Interviewer: How does an antibody grip a surface where exposed leucines and a tryptophan lie among charged side chains and bare backbone groups?

Designer: It has to cover the greasy parts while giving partners to the polar groups it buries. That is the problem on our target, a large ribosomal subunit protein bL12 C-terminal domain-containing protein. The structures and binding changes here all come from a computer model's assessment of predicted interfaces, not from measurement.

Interviewer: The target sequence is: MEGEYFALVCDGVPILVVLTDTGPNLLEAVKVVSRHTGLSLWHSKLLLGDLPATLLDDVTGDRAERLITDLRTVGAAAEIRYR

The starting Fv is: VH: EVQLVQSGPELKKPGASVKVSCKASGYTSKIYGINWVRQAPGQGLEWMGWIFVAKGLLTYADDFKGRFVFSLDTSVSTAYLQISSLKAEDTAVYYCERHDAEINWGQGTLVTVSS VL: DIQVTQSPSSLSASVGDRVTITCITSTDDGFEHNWYQQKPGKVPKLLISGFYTLRPGVPSRFSGSGSGTDFTLTISSLQPEDVATYYCLQHFEELLTFGQGTKVEIK

Here is the predicted structure of the unmutated complex.
């Protein structure tokens, strides 16, 4: 990880993944969020009830892209924000 | 590895206050929810409410609005339950519980309210 | 006003018997129902969460089923170590509600 840091100069910038739209099926979005965050389905549902919702904080670009990709497959939308 | 450690038992008189602590250790994330659950002697489990550490959100069950206050000190990863104007019916074991993918219960804190 | 009615309130069965515990709830938001086991003098232990998912380390004789406002916990072959009180937990919006519990004993 540290050896790859220099090749990716922006990797040190803290990033957030923020959900902006749960899509057409709330349950499927909740399942995706639960899987990526480690929150229970119940906690994930509560989190998604107050959009925009920060799903991940201070994470790698790879982790962020995996979550955004999975959310997209269920019709939800999330974006990366910088702190 | 991960655990919730609660403060020791309390013996109080009616009208006093008590503050129960619940220290999380082995967790590095600030994103978790802490539930408080009451169990009176010989009775069932009763959900009191919760506090979501990352957002500072909290909810009290209807029967626990008023004298019961949840709080959080993130600098020491410790949640608190404060009960004011103690009554005999507050005698119970109070549990904290992390309600996420790795659900953990504290060991419980017995609060006894007796004249 | 959320109500969770758990039945029976107690039962006594022989080792090897099939045991079924039922919860009926006044509301349903389509999300998870949990089952807890509390052995005498111990803290509660989660058995089933999510959509009837058995928690790691829980024996396969435990299972959950049901939908909507009616859900059950089944112990396919009761063992001596299953003596405990069992609680269902309903989630509804930001609120949680426990059933009153079912005390299971060996006769």
């Amino acid at each position: 990880m540290e050896g790859e840091y220099f090749a990716l100069v922006c990797d040190g910038v803290p990033i957030l993944v923020v959900l902006t739209d749960t899509g057409p099926n709330l349950l499927e979005a909740v399942k995706v969020v639960s899987r990526h965050t480690g929150l229970s389905l119940w906690h994930s549902k509560l989190l998604l009830g107050d959009l925009p919702a920060t799903l991940l904080d201070d994470v790698t670009g790879d982790r962020a892209e995996r979550l955004i990709t999975d959310l997209r497959t269920v019709g939800a939308a999330a974006e990366i924000r910088y702190r | 590895e991960v655990q919730l450690v609660q403060s020791g038992p309390e013996l109080k008189k009616p009208g006093a206050s008590v503050k129960v602590s619940c220290k999380a250790s082995g967790y590095t994330s600030k994103i978790y929810g802490i539930n408080w659950v009451r169990q009176a002697p010989g009775q069932g489990l009763e959900w009191m409410g919760w506090i979501f550490v990352a957002k500072g959100l909290l909810t009290y069950a209807d029967d626990f609005k008023g004298r019961f206050v949840f709080s959080l000190d993130t600098s020491v990863s410790t949640a608190y339950l404060q009960i004011s104007s103690l009554k005999a019916e507050d005698t119970a074991v109070y549990y904290c519980e992390r309600h996420d993918a790795e659900i953990n219960w504290g060991q419980g804190t017995l609060v006894t309210v007796s004249s | 006003d959320i109500q969770v009615t758990q039945s029976p309130s107690s039962l006594s069965a022989s080792v090897g018997d099939r045991v079924t515990i039922t919860c009926i709830t006044s509301t349903d938001d389509g999300f998870e129902h949990n089952w807890y086991q509390q052995k005498p003098g111990k803290v509660p232990k989660l058995l089933i969460s999510g959509f009837y998912t058995l928690r790691p380390g829980v024996p396969s004789r435990f299972s959950g089923s049901g939908s909507g406002t009616d859900f059950t916990l089944t112990i396919s072959s009761l063992q001596p170590e299953d003596v405990a009180t069992y609680y269902c937990l309903q989630h509804f919006e930001e609120l949680l509600t426990f059933g009153q519990g079912t005390k299971v004993e060996i006769k």

Numbering is sequential along each chain, and residues without a VH or VL label belong to the target. What does VH K30T do?

Designer: VH Lys30, in CDR-H1, has no steady target contact, and the mutation is predicted to be neutral. Threonine finds no partner either. VH Lys55 gains a salt bridge to Asp50, but with no net benefit, so the parent stays.

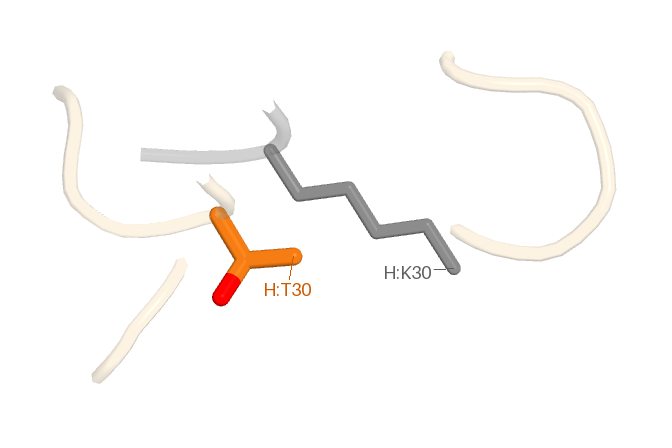
VH K30T has no target residue near enough to draw; close-ups show old side chains in gray, new ones in orange and target residues in blue. In every panel, a dashed line is a polar contact in that particular model; the description keeps to bonds found in a majority of the models.

Interviewer: And VH A101L, in CDR-H3?

Designer: VH Ala101 rests against Gly38 and shares a backbone hydrogen bond with it. Predicted affinity hardly moves. Leucine keeps the packing but loses that bond, and its bulk finds nothing new. We keep alanine.

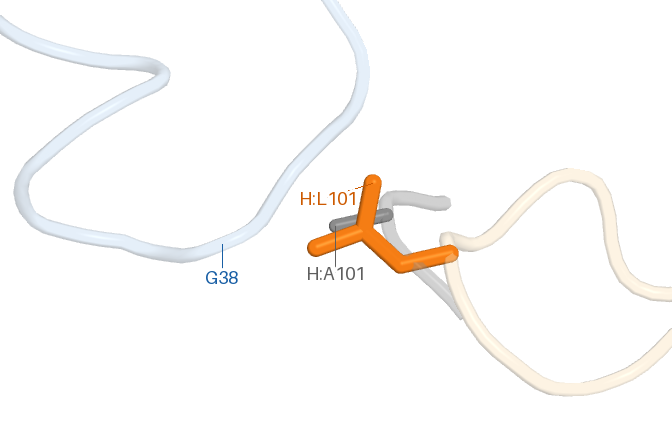
VH A101L is shown beside Gly38.

Interviewer: What about VL G50Y, E93D and L95I together?

Designer: VL Gly50 grazes Leu41, VL Glu93 makes a backbone hydrogen bond to Trp42, and VL Leu95 brushes that tryptophan. Predicted affinity falls. No reliable binding arrangement emerges, so there are no contacts to explain why.

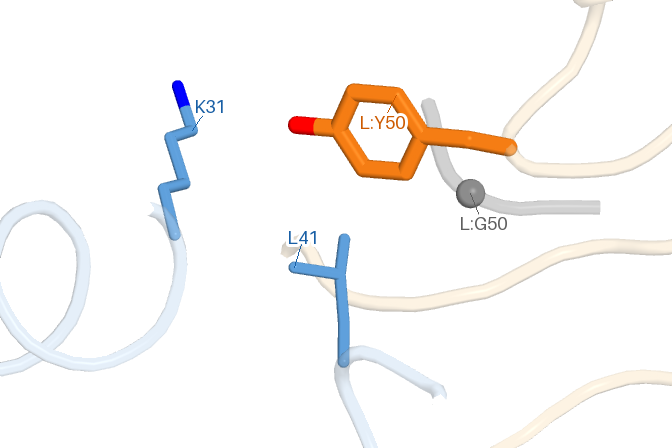
VL G50Y is shown with Lys31 and Leu41.

Interviewer: Suppose we combine VH D100T with VL D29W and E94Y.

Designer: VH Asp100 lies against Leu39, VL Asp29 pairs with Lys45, and VL Glu94 just reaches Trp42 and Leu46. This mutant is expected to reduce affinity, and its placement is uncertain. Tryptophan cannot keep the salt bridge, which may contribute, but three acids disappear at once.

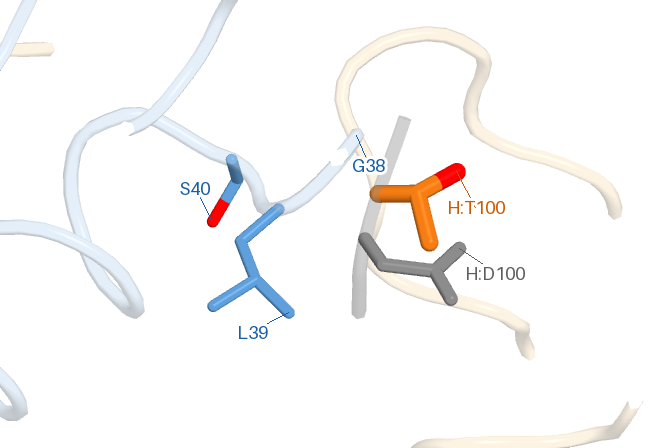
VH D100T is shown with Gly38, Leu39 and Ser40.

Interviewer: How about VH K55I with VL H91L and E93V?

Designer: VH Lys55 leans on Leu47, while VL His91 packs against Trp42 and VL Glu93 bonds to it through the backbone. The modelled interaction gets weaker, with no dependable structure to inspect. Adding hydrocarbon near greasy residues is apparently not enough. The starting design remains the parent.

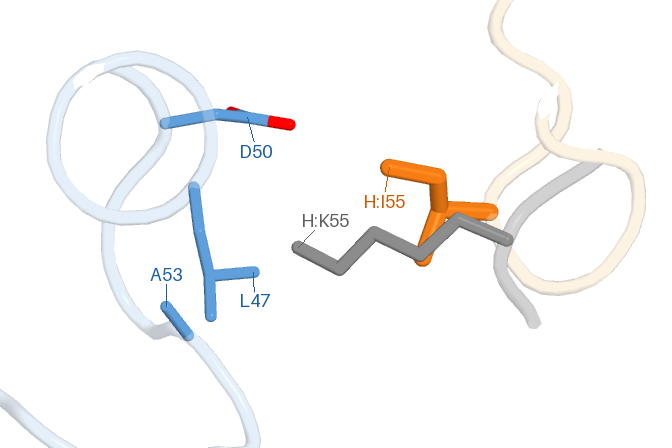
VH K55I, laid onto the parent's pose, is shown with Leu47, Asp50 and Ala53.

Interviewer: What happens with VH G33E?

Designer: VH Gly33, in CDR-H1, makes only glancing contact with His43. Predicted affinity rises sharply. Glutamate packs against Leu39, Ser40 and His43, and hydrogen bonds to His43 and to both the side chain and backbone of Ser40. A carboxylate probably suits this spot because several donors converge where glycine offers no side chain.

The antibody also shifts: VH Ser29 and the VH Lys30 backbone now bond to Asp57, while VH Trp50 leaves Trp42 and Leu46. This mutant becomes the parent.

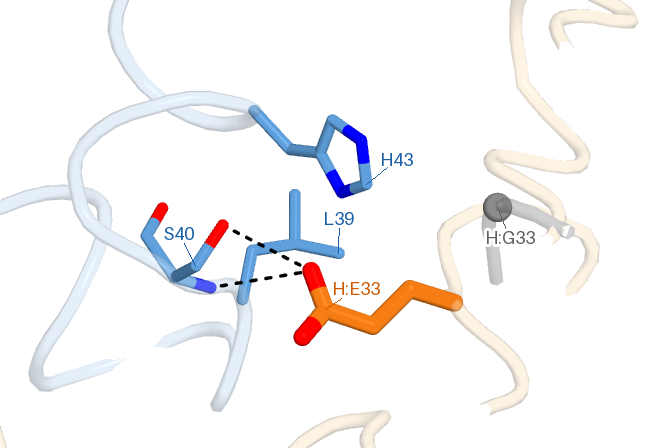
VH G33E is shown with Leu39, Ser40 and His43.

Interviewer: From there, what about VH E33L with VL G50L and E94M?

Designer: VH Glu33 holds that polar network, VL Gly50 skims Leu41, and VL Glu94 now lies against Trp42. The set is predicted to diminish binding. All three new residues find packing, VH Leu33 on Trp42 and His43, VL Leu50 on Leu41 and VL Met94 on Leu46. But the antibody moves, losing the bonds to Ser40, His43 and Asp57. Their loss is a plausible cause, though not an isolated one.

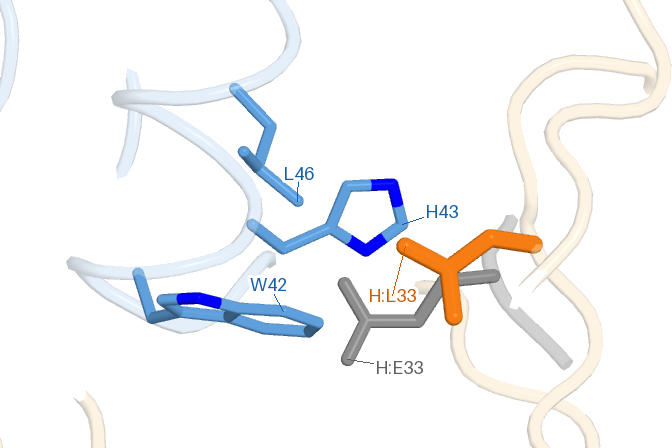
VH E33L, with the parent laid onto the mutant's pose, is shown with Trp42, His43 and Leu46.

Interviewer: And VH Y32Q and A101S with VL E93M?

Designer: VH Tyr32 lightly touches Leu39, VH Ala101 now bonds backbone to backbone with Thr37, and VL Glu93 rests on Trp42. The modelled interaction gets much weaker. Yet those contacts survive, and serine even adds a hydrogen bond to Arg63. The contacts don't explain this one.

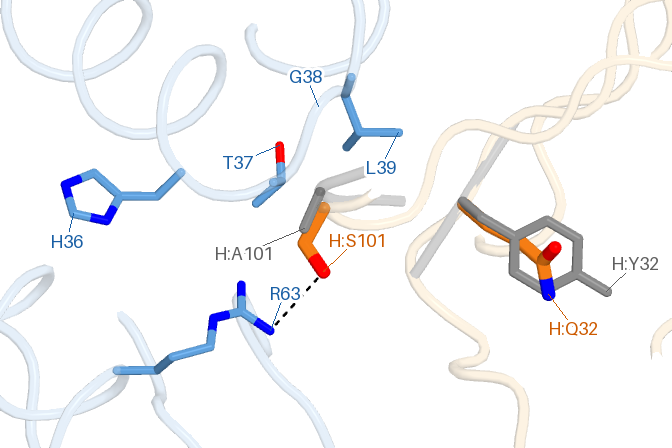
VH A101S and Y32Q are shown with His36, Thr37, Gly38, Leu39 and Arg63.

Interviewer: What do VH K30G and F52T do alongside VL E94V?

Designer: The VH Lys30 backbone bonds to Asp57, VH Phe52 covers Leu39, His43 and Leu47, and VL Glu94 contacts Trp42. Predicted affinity falls steeply, and the complex cannot be placed with confidence. Threonine may be too small to cover that patch, but the other mutations could matter too.

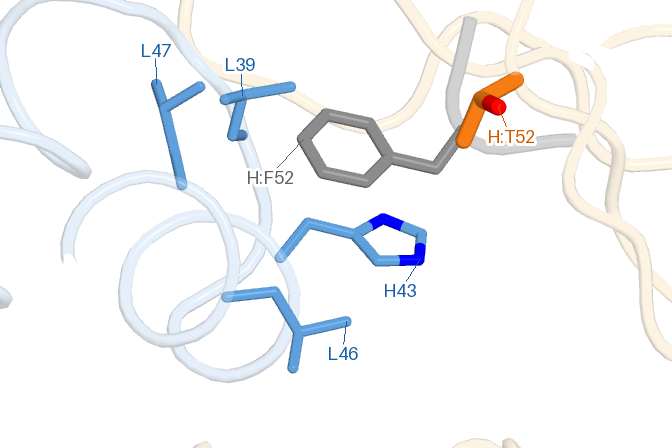
VH F52T, laid onto the parent's pose, is shown with Leu39, His43, Leu46 and Leu47.

Interviewer: What about VH F52L alone?

Designer: It replaces the same CDR-H2 ring, spanning Leu39 to Leu47, and is predicted to be strongly deleterious. Leucine keeps Leu39 and His43 but trades Leu47 for Leu46. VH Glu33 and VH Trp50 also stop packing on Ser40, and new hydrogen bonds elsewhere don't compensate. I infer that the patch needs a broad, flat ring, beyond simple hydrophobicity.

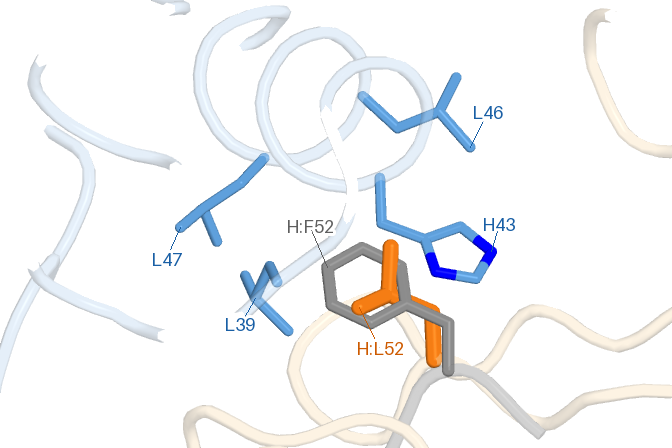
VH F52L is shown with Leu39, His43, Leu46 and Leu47.

Interviewer: And F52L combined with Y32K and A101R, all in VH?

Designer: Besides the ring's contacts, this involves the light touch of VH Tyr32 on Leu39 and the VH Ala101 bond to Thr37. It is expected to reduce affinity greatly, and yields no trustworthy structure. Arginine near Arg63 could be repelled, but F52L alone might account for the result.

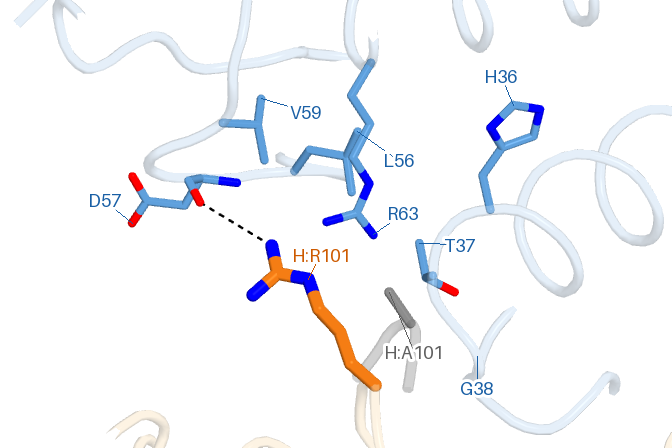
VH A101R is shown with nearby target residues, including Thr37, Val59 and Arg63.

Interviewer: How do VH I31K and A101N fare with VL G50Y?

Designer: VH Ile31 sits on the strand residues Thr54 and Leu55, VH Ala101 bonds to Thr37, and VL Gly50 grazes Leu41. Predicted affinity drops a long way. Asparagine bonds to Arg63 and tyrosine to Ser34, but the Leu55 contact and the Thr37 and Asp57 bonds vanish, and VH Phe52 leaves Leu47. The new bonds seem a poor exchange.

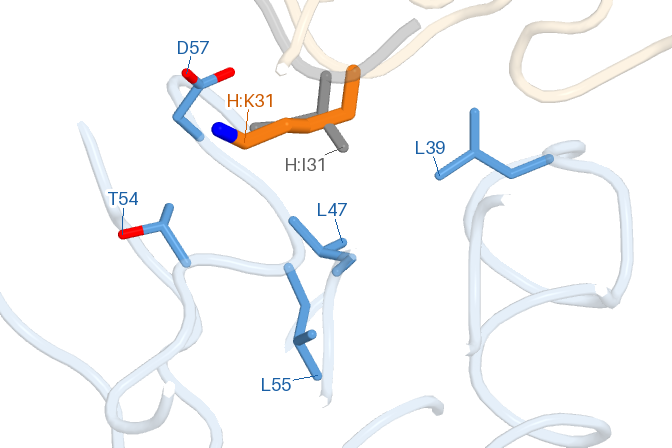
VH I31K is shown with Leu39, Leu47, Thr54, Leu55 and Asp57.

Interviewer: What about VH D100N?

Designer: VH Asp100 sits at the fringe of Thr37 and Arg63. The modelled interaction weakens. Asparagine only brushes Thr37 and Gly38, and neighbouring VH His99 loses its hydrogen bond to the Gly38 backbone. The loop may settle differently, though the cause is unclear. The G33E mutant is still the parent.

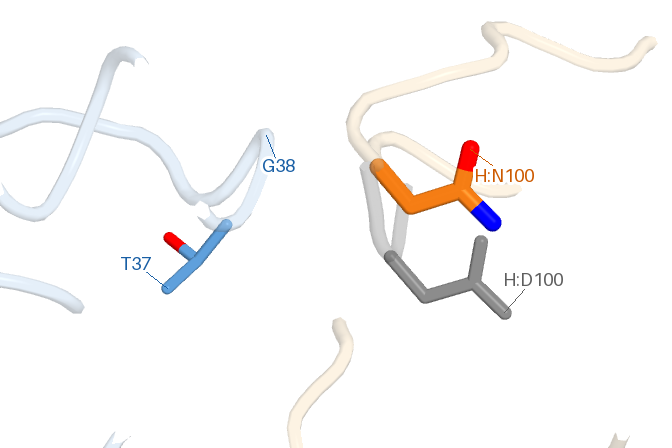
VH D100N is shown with Thr37 and Gly38.

Interviewer: And VH D100G and A101I with VL F51D?

Designer: VH Asp100 has those faint contacts, VH Ala101 bonds to Thr37, and VL Phe51 lies against Lys31 and Leu41. The combination is predicted to boost binding, and becomes the parent. Isoleucine keeps the Thr37 bond and packs on Arg63, perhaps helped by glycine's flexibility next door. VL Asp51 only just reaches Lys31, though the charges suit each other.

No single mutation can take the credit. The VH His99 bond is lost here too, so neither it nor the charge at VH position 100 appears indispensable.

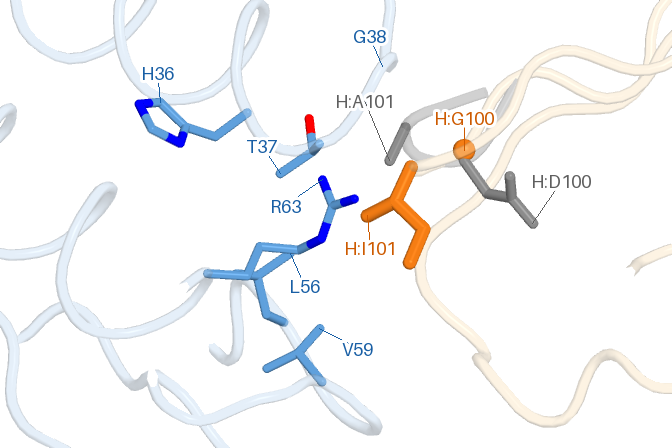
VH A101I and D100G are shown with nearby target residues, including Thr37, Gly38 and Arg63.

Interviewer: What does VL T53I do?

Designer: VL Thr53, in CDR-L2, is at the edge of Arg35. Predicted affinity is essentially unchanged. Isoleucine packs against the arginine, but a contact at the rim probably buries little, so threonine stays.

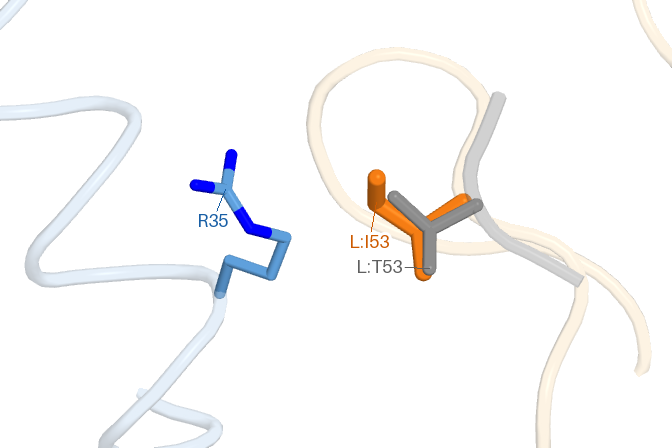
VL T53I is shown beside Arg35.

Interviewer: And VH A54P and H99K with VL L96G?

Designer: VH Ala54 skims Leu47, VH His99 brushes Gly38 and Leu39, and VL Leu96 has no lasting contact in this parent. The mutant is expected to enhance affinity and is carried forward. The new residues themselves touch little, with lysine adding a slight contact to Ser40. Elsewhere, VH Trp50 regains Trp42, VH Thr28 meets Asp58, and VH Ile31 moves from Thr37 and Leu39 to Asp57. The benefit may be indirect, through loop shape.

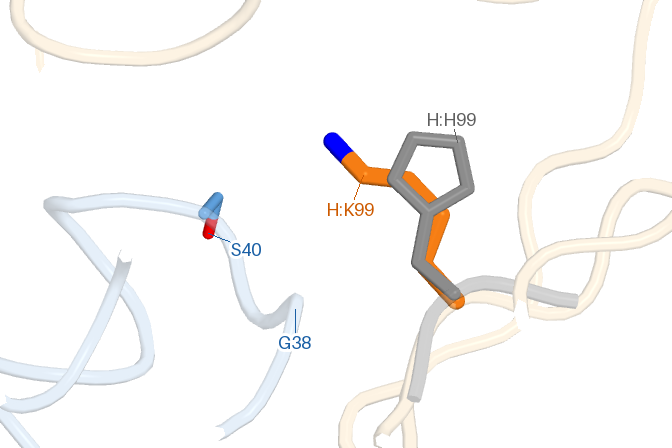
VH H99K is shown with Gly38 and Ser40.

Interviewer: Which design comes out best overall?

Designer: That one, with far stronger predicted binding than the start and a confidently modelled interface. It carries VH G33E, A54P, H99K, D100G and A101I, plus VL F51D and L96G.

Its sequence is: VH: EVQLVQSGPELKKPGASVKVSCKASGYTSKIYEINWVRQAPGQGLEWMGWIFVPKGLLTYADDFKGRFVFSLDTSVSTAYLQISSLKAEDTAVYYCERKGIEINWGQGTLVTVSS VL: DIQVTQSPSSLSASVGDRVTITCITSTDDGFEHNWYQQKPGKVPKLLISGDYTLRPGVPSRFSGSGSGTDFTLTISSLQPEDVATYYCLQHFEELGTFGQGTKVEIK

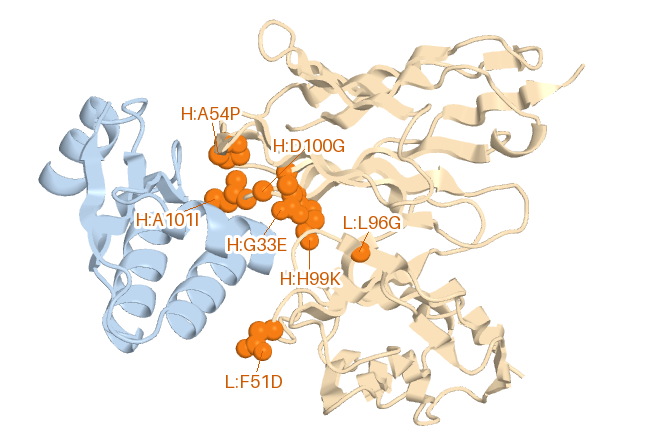
The final complex is shown with the target in pale blue, the binder in pale orange and the side chains that differ from the start as orange spheres.

Interviewer: So what does this target want from a binder?

Designer: The predictions favor glutamate at VH position 33, bonding to Ser40 and His43, and phenylalanine at VH position 52, covering Leu39, His43, Leu46 and Leu47. Single mutations support both. Around them, VH Trp50 and VL Phe31, Glu93 and Glu94 pack on Trp42, while CDR-H1 hydrogen bonds to Asp57 and Asp58.

With less certainty, they favor glycine and isoleucine at VH positions 100 and 101, by Thr37 and Arg63, and complementary charges at the edges, where the final model pairs VL Asp51 with Lys31 and VH Lys55 with Asp50. They argue against shrinking the VH Phe52 ring, putting asparagine at VH position 100, or trading the Ser40 network for hydrocarbon. An extra contact is of little predicted use if the central ones slip.